Mutating a minibinder against an SCP2 domain-containing protein from Nitrospirota

A binder at this site had to cover exposed leucine, isoleucine and methionine side chains while accommodating the polar backbone and charged residues beside them. The site belonged to an SCP2 domain-containing protein from Nitrospirota, and the binder was a helical miniprotein of 66 residues. All structures were computed, so every effect on binding described here is a prediction rather than a measurement.

Target sequence: MHRRRYGSRATMTPPALKAFFQALPRALDRDAAEDLDAVYQFDLSGPQGGQYVVKIQDGACVVEEGRHPDPHVTLAMAGEDCMKVLNGQLSGPSVLMSGRLRITGDIGLAMQLKALFPTLT

Starting binder: SLADFLEGLRSFIRLIRANLHKFSGRKRRRKRRIIDRYEADPDSPRNIAEAERLVLEVLEEYDWDF

In the starting model, binder helix 1 laid Phe5, Phe12 and Leu15 on the target's hydrophobic surface. Its Asn19 hydrogen-bonded to the backbone of target Gly105 and Ile107, while its Glu7 and Lys22 formed salt bridges with target Arg102 and Asp106, respectively. Val55, Leu59 and Tyr62 of binder helix 3, with Trp64 in the following loop, added further packing. Each variant was made from, and compared with, the best design so far, called the template.

Leu59Met, in helix 3, ranked about level with the template. Leucine had rested against target Leu96 and Met111, whereas methionine reached Pro93, Leu96 and Met97. One set of nonpolar contacts had apparently been traded for an equivalent one, and leucine stayed.

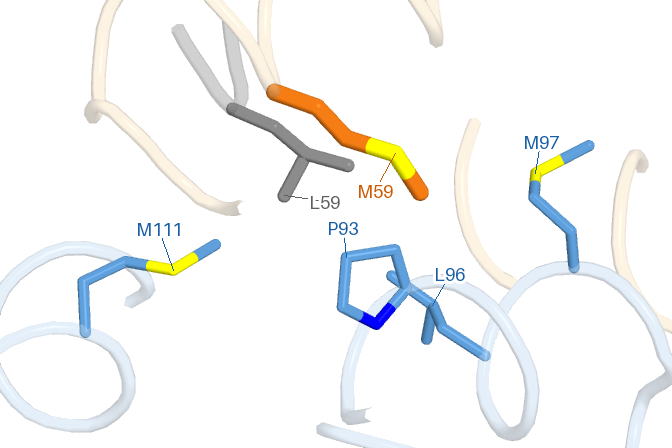
Leu59Met near target Pro93, Leu96, Met97 and Met111, with the old side chain in gray, the new one in orange and target residues in blue. Here and below, any dashes link polar atoms that lie close in one sampled model; the text counts only contacts that most of the models share.

Lys22Tyr, in helix 1, ranked lower. Lysine had paired with target Asp106, and the tyrosine variant could not be placed reliably on the target. A neutral ring was probably a poor substitute for a positive charge facing a carboxylate.

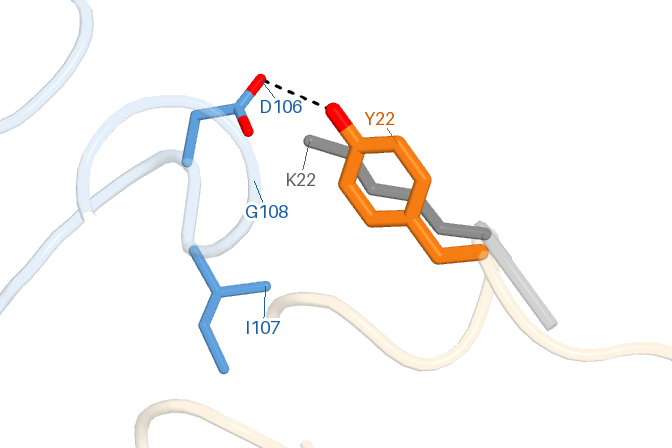
Lys22Tyr beside target Asp106, Ile107 and Gly108.

Leu59Lys came out far behind in the prediction. No dependable binding arrangement emerged, but the original leucine had lain against target Leu96 and Met111. Those side chains would offer a charged amine nothing in exchange for the water it shed, a likely reason why lysine fared so differently from methionine.

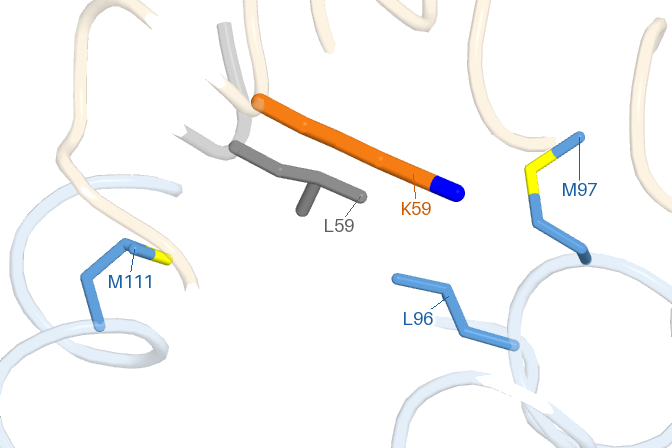
Leu59Lys with target Leu96, Met97 and Met111.

With Phe5Leu + Gly8Val + Lys22Trp + Trp64Met, the modelled interface deteriorated sharply, and the binder's placement became uncertain. The mutations removed the rings that had covered target Met97 (from position 5) and Leu96 and Met111 (from position 64). They also removed the charge facing target Asp106 and added bulk at binder position 8. Their separate costs could not be resolved.

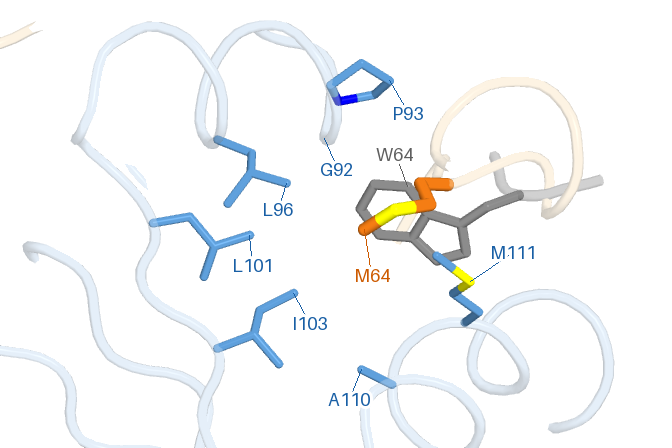
Trp64Met among target Gly92, Pro93, Leu96, Leu101, Ile103, Ala110 and Met111.

Phe5Lys + Glu7Gln + Ser11Tyr + Leu15Met ranked far lower and gave no trustworthy complex. This set put a charge where the binder had covered target Met97, neutralized the partner of target Arg102, enlarged a serine near that arginine and replaced the leucine lying on target Ile103, Thr104 and Ile107. Any of these could have contributed.

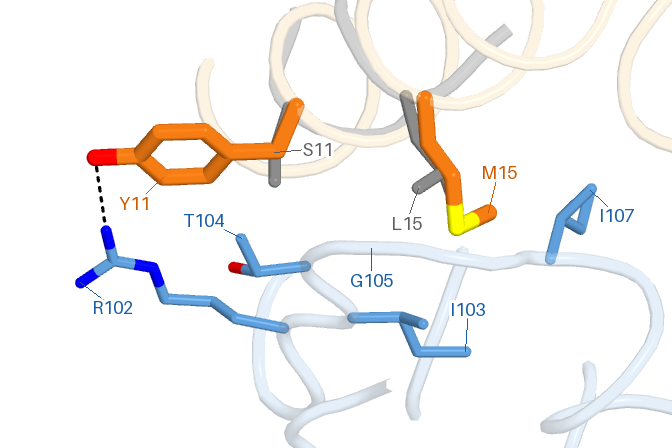
Leu15Met and Ser11Tyr alongside target Arg102, Ile103, Thr104, Gly105 and Ile107.

Ser11Asn, in helix 1, ranked higher. Serine had only grazed target Arg102, while the longer asparagine settled against it. A polar amide plausibly suited this charged strand residue well enough to outweigh a lost contact between binder Leu59 and target Met111. Asn11 was carried into the new template.

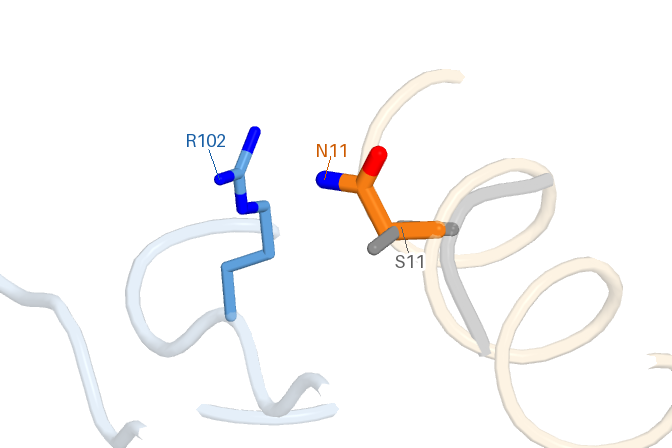
Ser11Asn next to target Arg102.

Asp65Phe, in the binder's terminal loop, came out behind in the prediction. Aspartate had brushed target Pro93, phenylalanine found no lasting partner, and neighbouring binder Phe66 lost the contact with Pro93 that it had in the template. The mutation seemed to add hydrophobic surface without burying it against the target.

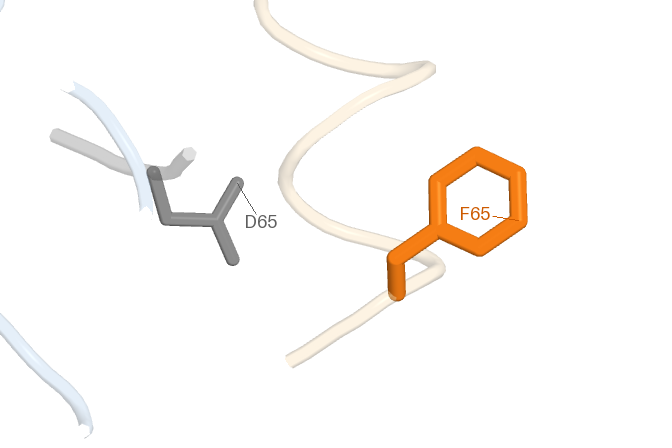
Asp65Phe, with the old binder laid onto the new pose and no target residue near enough to draw.

The modelled interface deteriorated with Lys22Val. The salt bridge to target Asp106 disappeared, valine made no consistent contact in its place, and binder Phe66 again left target Pro93. Together with the tyrosine result, this suggested that position 22 benefited from lysine's charge and reach.

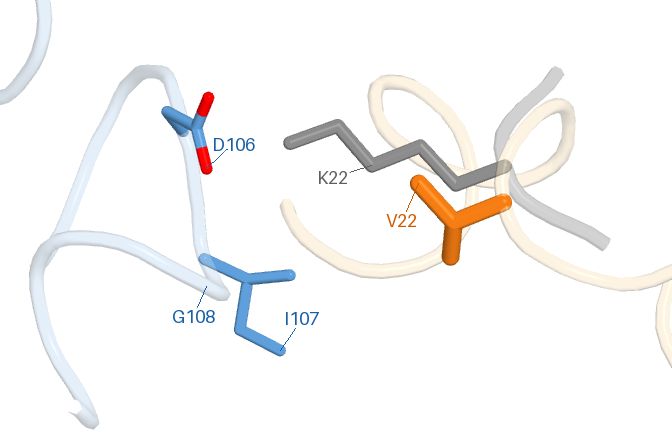
Lys22Val beside target Asp106, Ile107 and Gly108.

Asp4Phe, near the start of helix 1, left the ranking essentially unchanged and was not kept. In this template aspartate only skimmed target Met97, Ser98 and Gly99, and phenylalanine skimmed the latter two. The ring apparently found little to cover at this edge of the site.

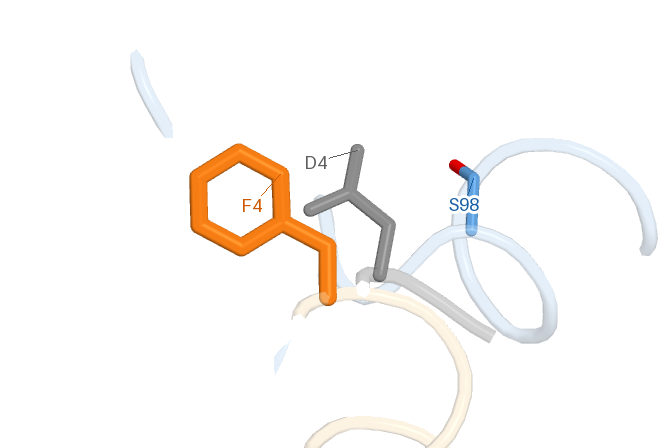
Asp4Phe near target Ser98.

Leu15Thr, in helix 1, came out far ahead in the prediction. Leucine had lain across target Ile103, Thr104 and Ile107. Threonine kept the Ile107 contact and hydrogen-bonded to the backbone of Ile103, so its hydroxyl probably satisfied a polar group on the strand that leucine could only cover. Elsewhere, binder Phe12 gained contact with target Ile103, and binder Glu52 and Leu56 with target Met97, although binder Phe66 left target Pro93. Thr15 joined Asn11 in the template.

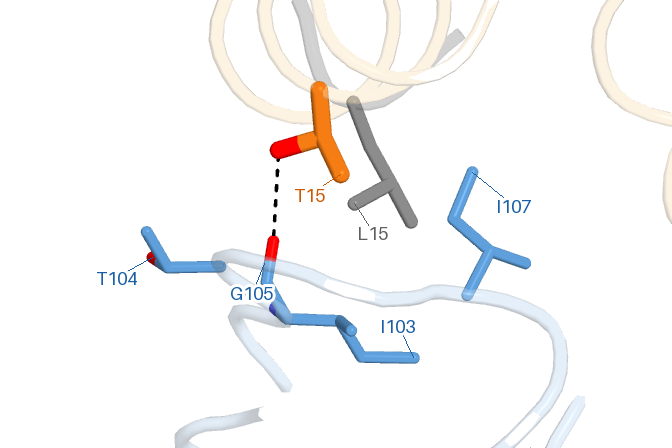
Leu15Thr with target Ile103, Thr104, Gly105 and Ile107.

Asp4Pro ranked about the same as the template, which was retained. Like aspartate, proline made only glancing contact with target Ser98 and Gly99. Proline is often accommodated in the first turn of a helix, which may explain why it cost so little.

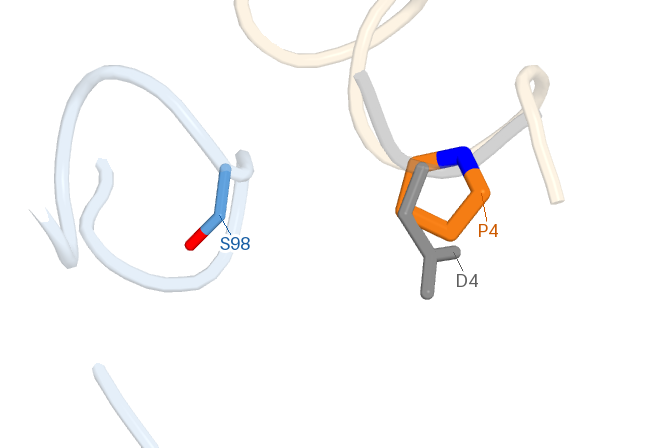
Asp4Pro near target Ser98.

Asp4Gln + Phe5Tyr + Thr15Tyr + Val55Tyr ranked far lower, with no reliable docking. Tyrosine at binder position 15 replaced the small side chain bonded to target Ile103, and the other tyrosines enlarged residues that had rested on target Met97. Crowding was a plausible cause, though no single mutation could be blamed.

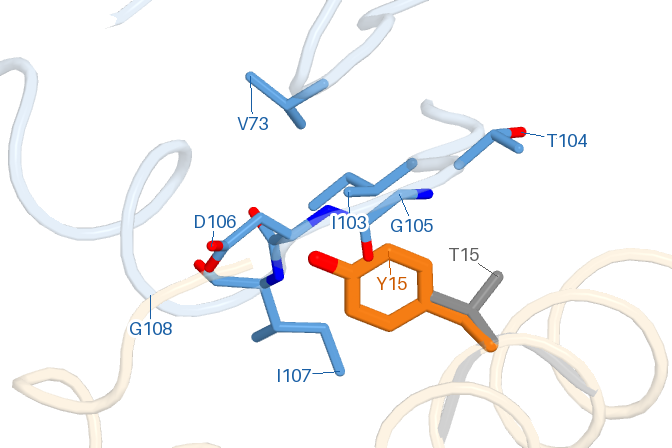
Thr15Tyr, with the variant laid onto the earlier design's pose, near target Val73 and Ile103 through Gly108.

With Asp4Gly + Val55Ser + Leu56Tyr + Leu59Met, the modelled interface improved. Binder Gly4 formed a backbone-to-backbone hydrogen bond with target Gly99, which aspartate had merely brushed. Binder Ser55 and Tyr56 both stayed on target Met97, and Met59 extended leucine's coverage of target Pro93 and Leu96 to Met97 and Met111. Binder Phe12 exchanged target Ile103 for Met111, and binder Glu52 lost target Met97. Leu59Met alone had been neutral in the starting design, so the gain could be credited only to the set. All four mutations entered the template.

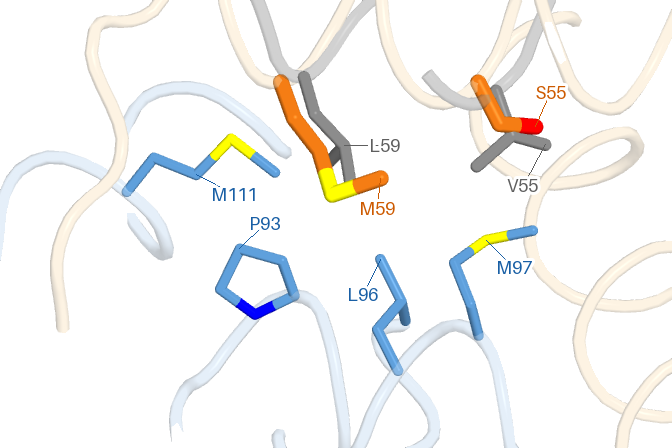
Leu59Met and Val55Ser with target Pro93, Leu96, Met97 and Met111.

Gly4Pro + Tyr56Glu + Tyr62Glu + Trp64Tyr fell far behind in the prediction, leaving the binding geometry unresolved. Carboxylates replaced the rings that had covered target Met97 (from position 56) and Ile107, Gly108 and Met111 (from position 62). The binder also gave up its hydrogen-bonded glycine and a tryptophan spanning target Gly92, Pro93, Leu96, Leu101 and Met111. Charge against nonpolar surface was one likely problem among several.

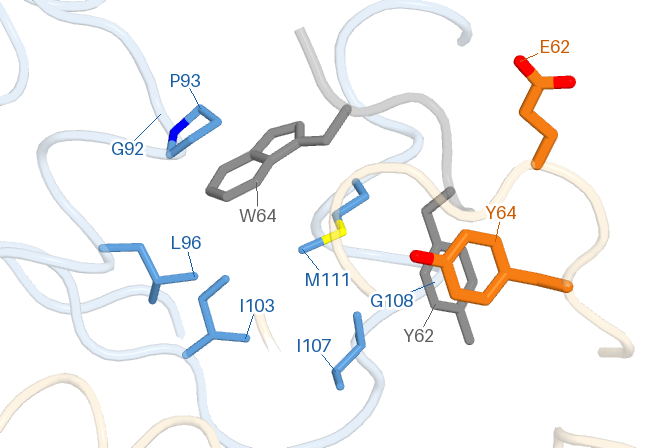
Trp64Tyr and Tyr62Glu, with the variant laid onto the earlier design's pose, near target Gly92, Pro93, Leu96, Ile103, Ile107, Gly108 and Met111.

Met59Val ranked far lower. Valine still touched target Pro93 and Met111 but no longer reached Leu96 or Met97. The bond from binder Gly4 to target Gly99 was lost too, as was the contact of binder Phe12 with target Met111. Since leucine and methionine had both served here, the position appeared to need length as well as hydrophobicity.

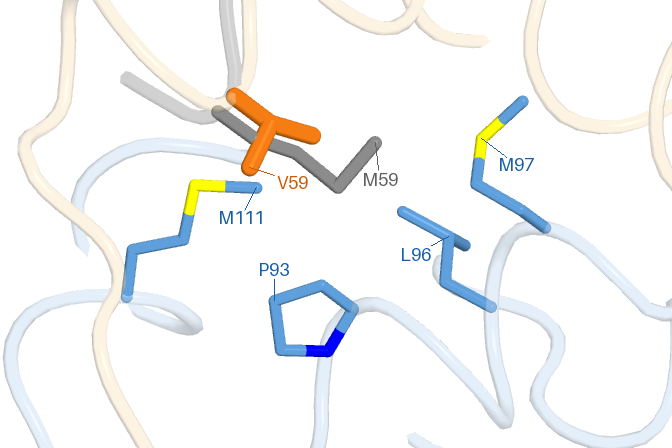
Met59Val with target Pro93, Leu96, Met97 and Met111.

Phe12Ser + Asn19His + Ser55Ala + Phe66His made the modelled interface deteriorate severely, and no convincing complex remained. In the template, Phe12 had covered target Leu96, Ile107 and Met111, Asn19 had bonded to the target backbone, and Ser55 had touched target Met97. Binder Phe66 had lain on target Val85 and Leu120, with a backbone hydrogen bond to Gly92. Lost packing and altered hydrogen bonding could both have mattered.

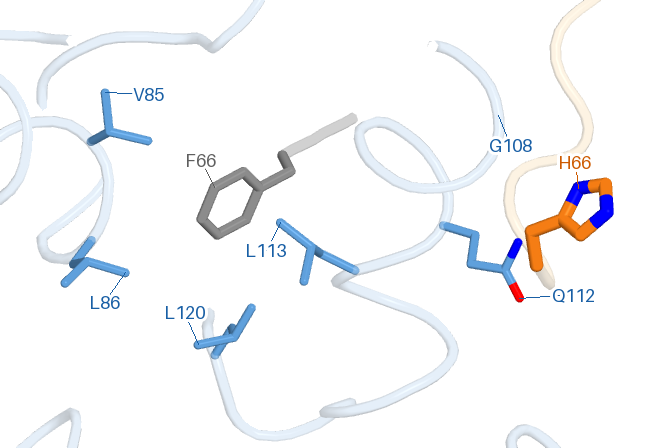
Phe66His, with the variant laid onto the earlier design's pose, near target Val85, Leu86, Gly108, Gln112, Leu113 and Leu120.

Phe5Ile, in helix 1, came out behind in the prediction. The ring had rested on target Met97, whereas isoleucine lay against Ser98. Binder Gly4 lost its bond to target Gly99, and binder Phe12 lost target Met111. Aromatic rings pack well against methionine, and this pairing may have helped to position the helix.

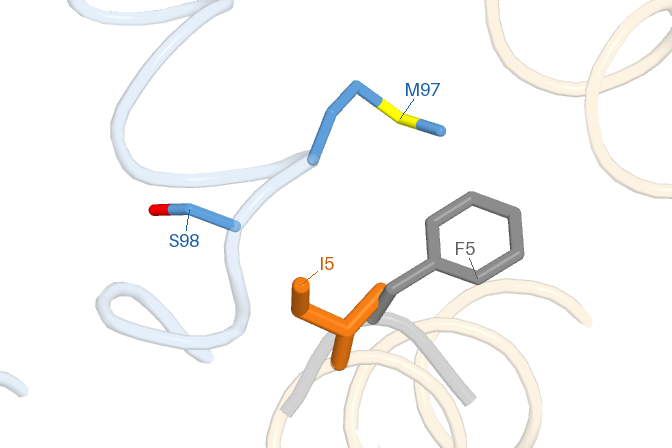
Phe5Ile beside target Met97 and Ser98.

Gly8Phe, also in helix 1, ranked far lower. Glycine had scarcely met target Leu96 and Gly99, and phenylalanine made direct contact with Leu96 and Met97. However, binder Phe5 and Ser55 both lost target Met97, and binder Phe12 lost target Met111. The ring seemed to act as a wedge, gaining its own contacts at the expense of others.

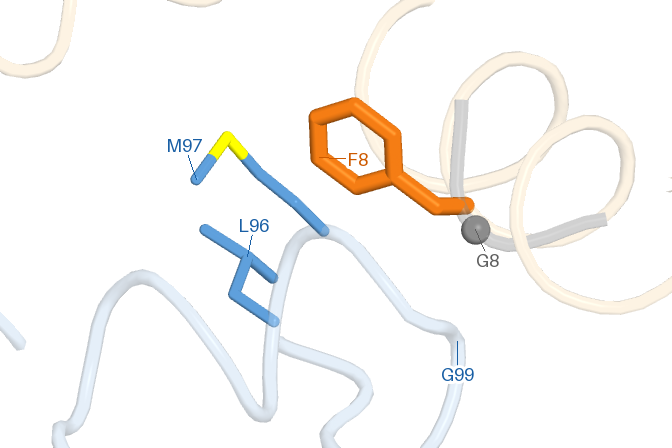
Gly8Phe with target Leu96, Met97 and Gly99.

Gly8Tyr + Thr15Val + Ser55Trp + Val58Ile came out far behind in the prediction and could not be docked with confidence. Valine resembled threonine in shape but lacked the hydroxyl for bonding to target Ile103. Large rings replaced small binder residues near target Leu96 and Met97, and isoleucine enlarged a position that had just grazed target Ile107. Crowding and the missing hydroxyl were both reasonable explanations, but neither was isolated.

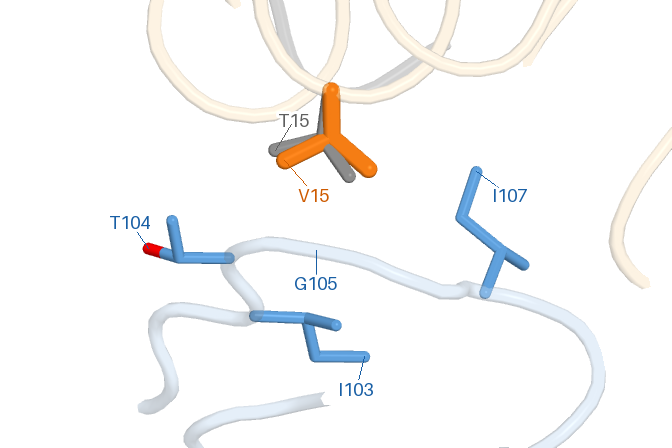
Thr15Val, with the variant laid onto the earlier design's pose, near target Ile103, Thr104, Gly105 and Ile107.

The best design overall carried Asp4Gly + Ser11Asn + Leu15Thr + Val55Ser + Leu56Tyr + Leu59Met. It ranked far higher than the starting binder, and its interface was predicted with confidence.

Final binder: SLAGFLEGLRNFIRTIRANLHKFSGRKRRRKRRIIDRYEADPDSPRNIAEAERLSYEVMEEYDWDF

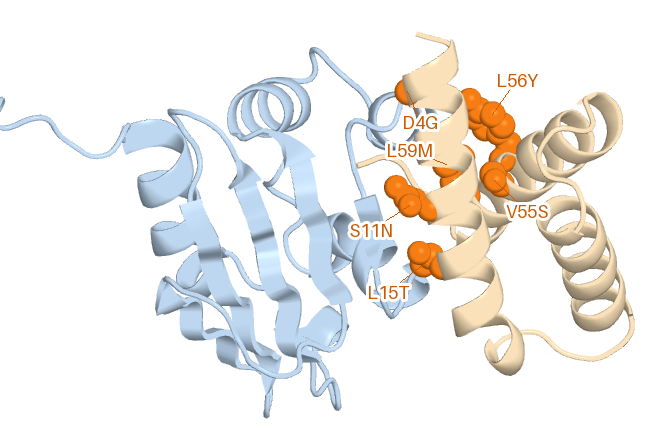
The whole final complex, with the target in pale blue, the binder in pale orange and side chains that differ from the start as orange spheres.

Along the target's strand and loop from Arg102 to Ile107, the predictions favored matched polar residues on binder helix 1. The clearest evidence supported asparagine at 11 against target Arg102, threonine at 15 bonding to the backbone of target Ile103, and lysine at 22 opposite target Asp106. Binder Asn19 supplied further hydrogen bonds to the target backbone, although it was never varied alone.

Over target Pro93, Leu96, Met97 and Met111, the predictions favored phenylalanine at binder position 5 and a long nonpolar side chain, methionine or leucine, at 59. Binder Phe12, Tyr56, Tyr62, Trp64 and Phe66 extended the aromatic cover on and around this patch, with support from contacts and combined mutations only. Position 4 tolerated varied side chains, and its glycine, like Ser55, was favored only as part of a set. The changes to avoid were charge or a short branched side chain at 59, bulk in place of Gly8, loss of the positive charge at 22, and a hydrophobic ring with nothing to cover at 65.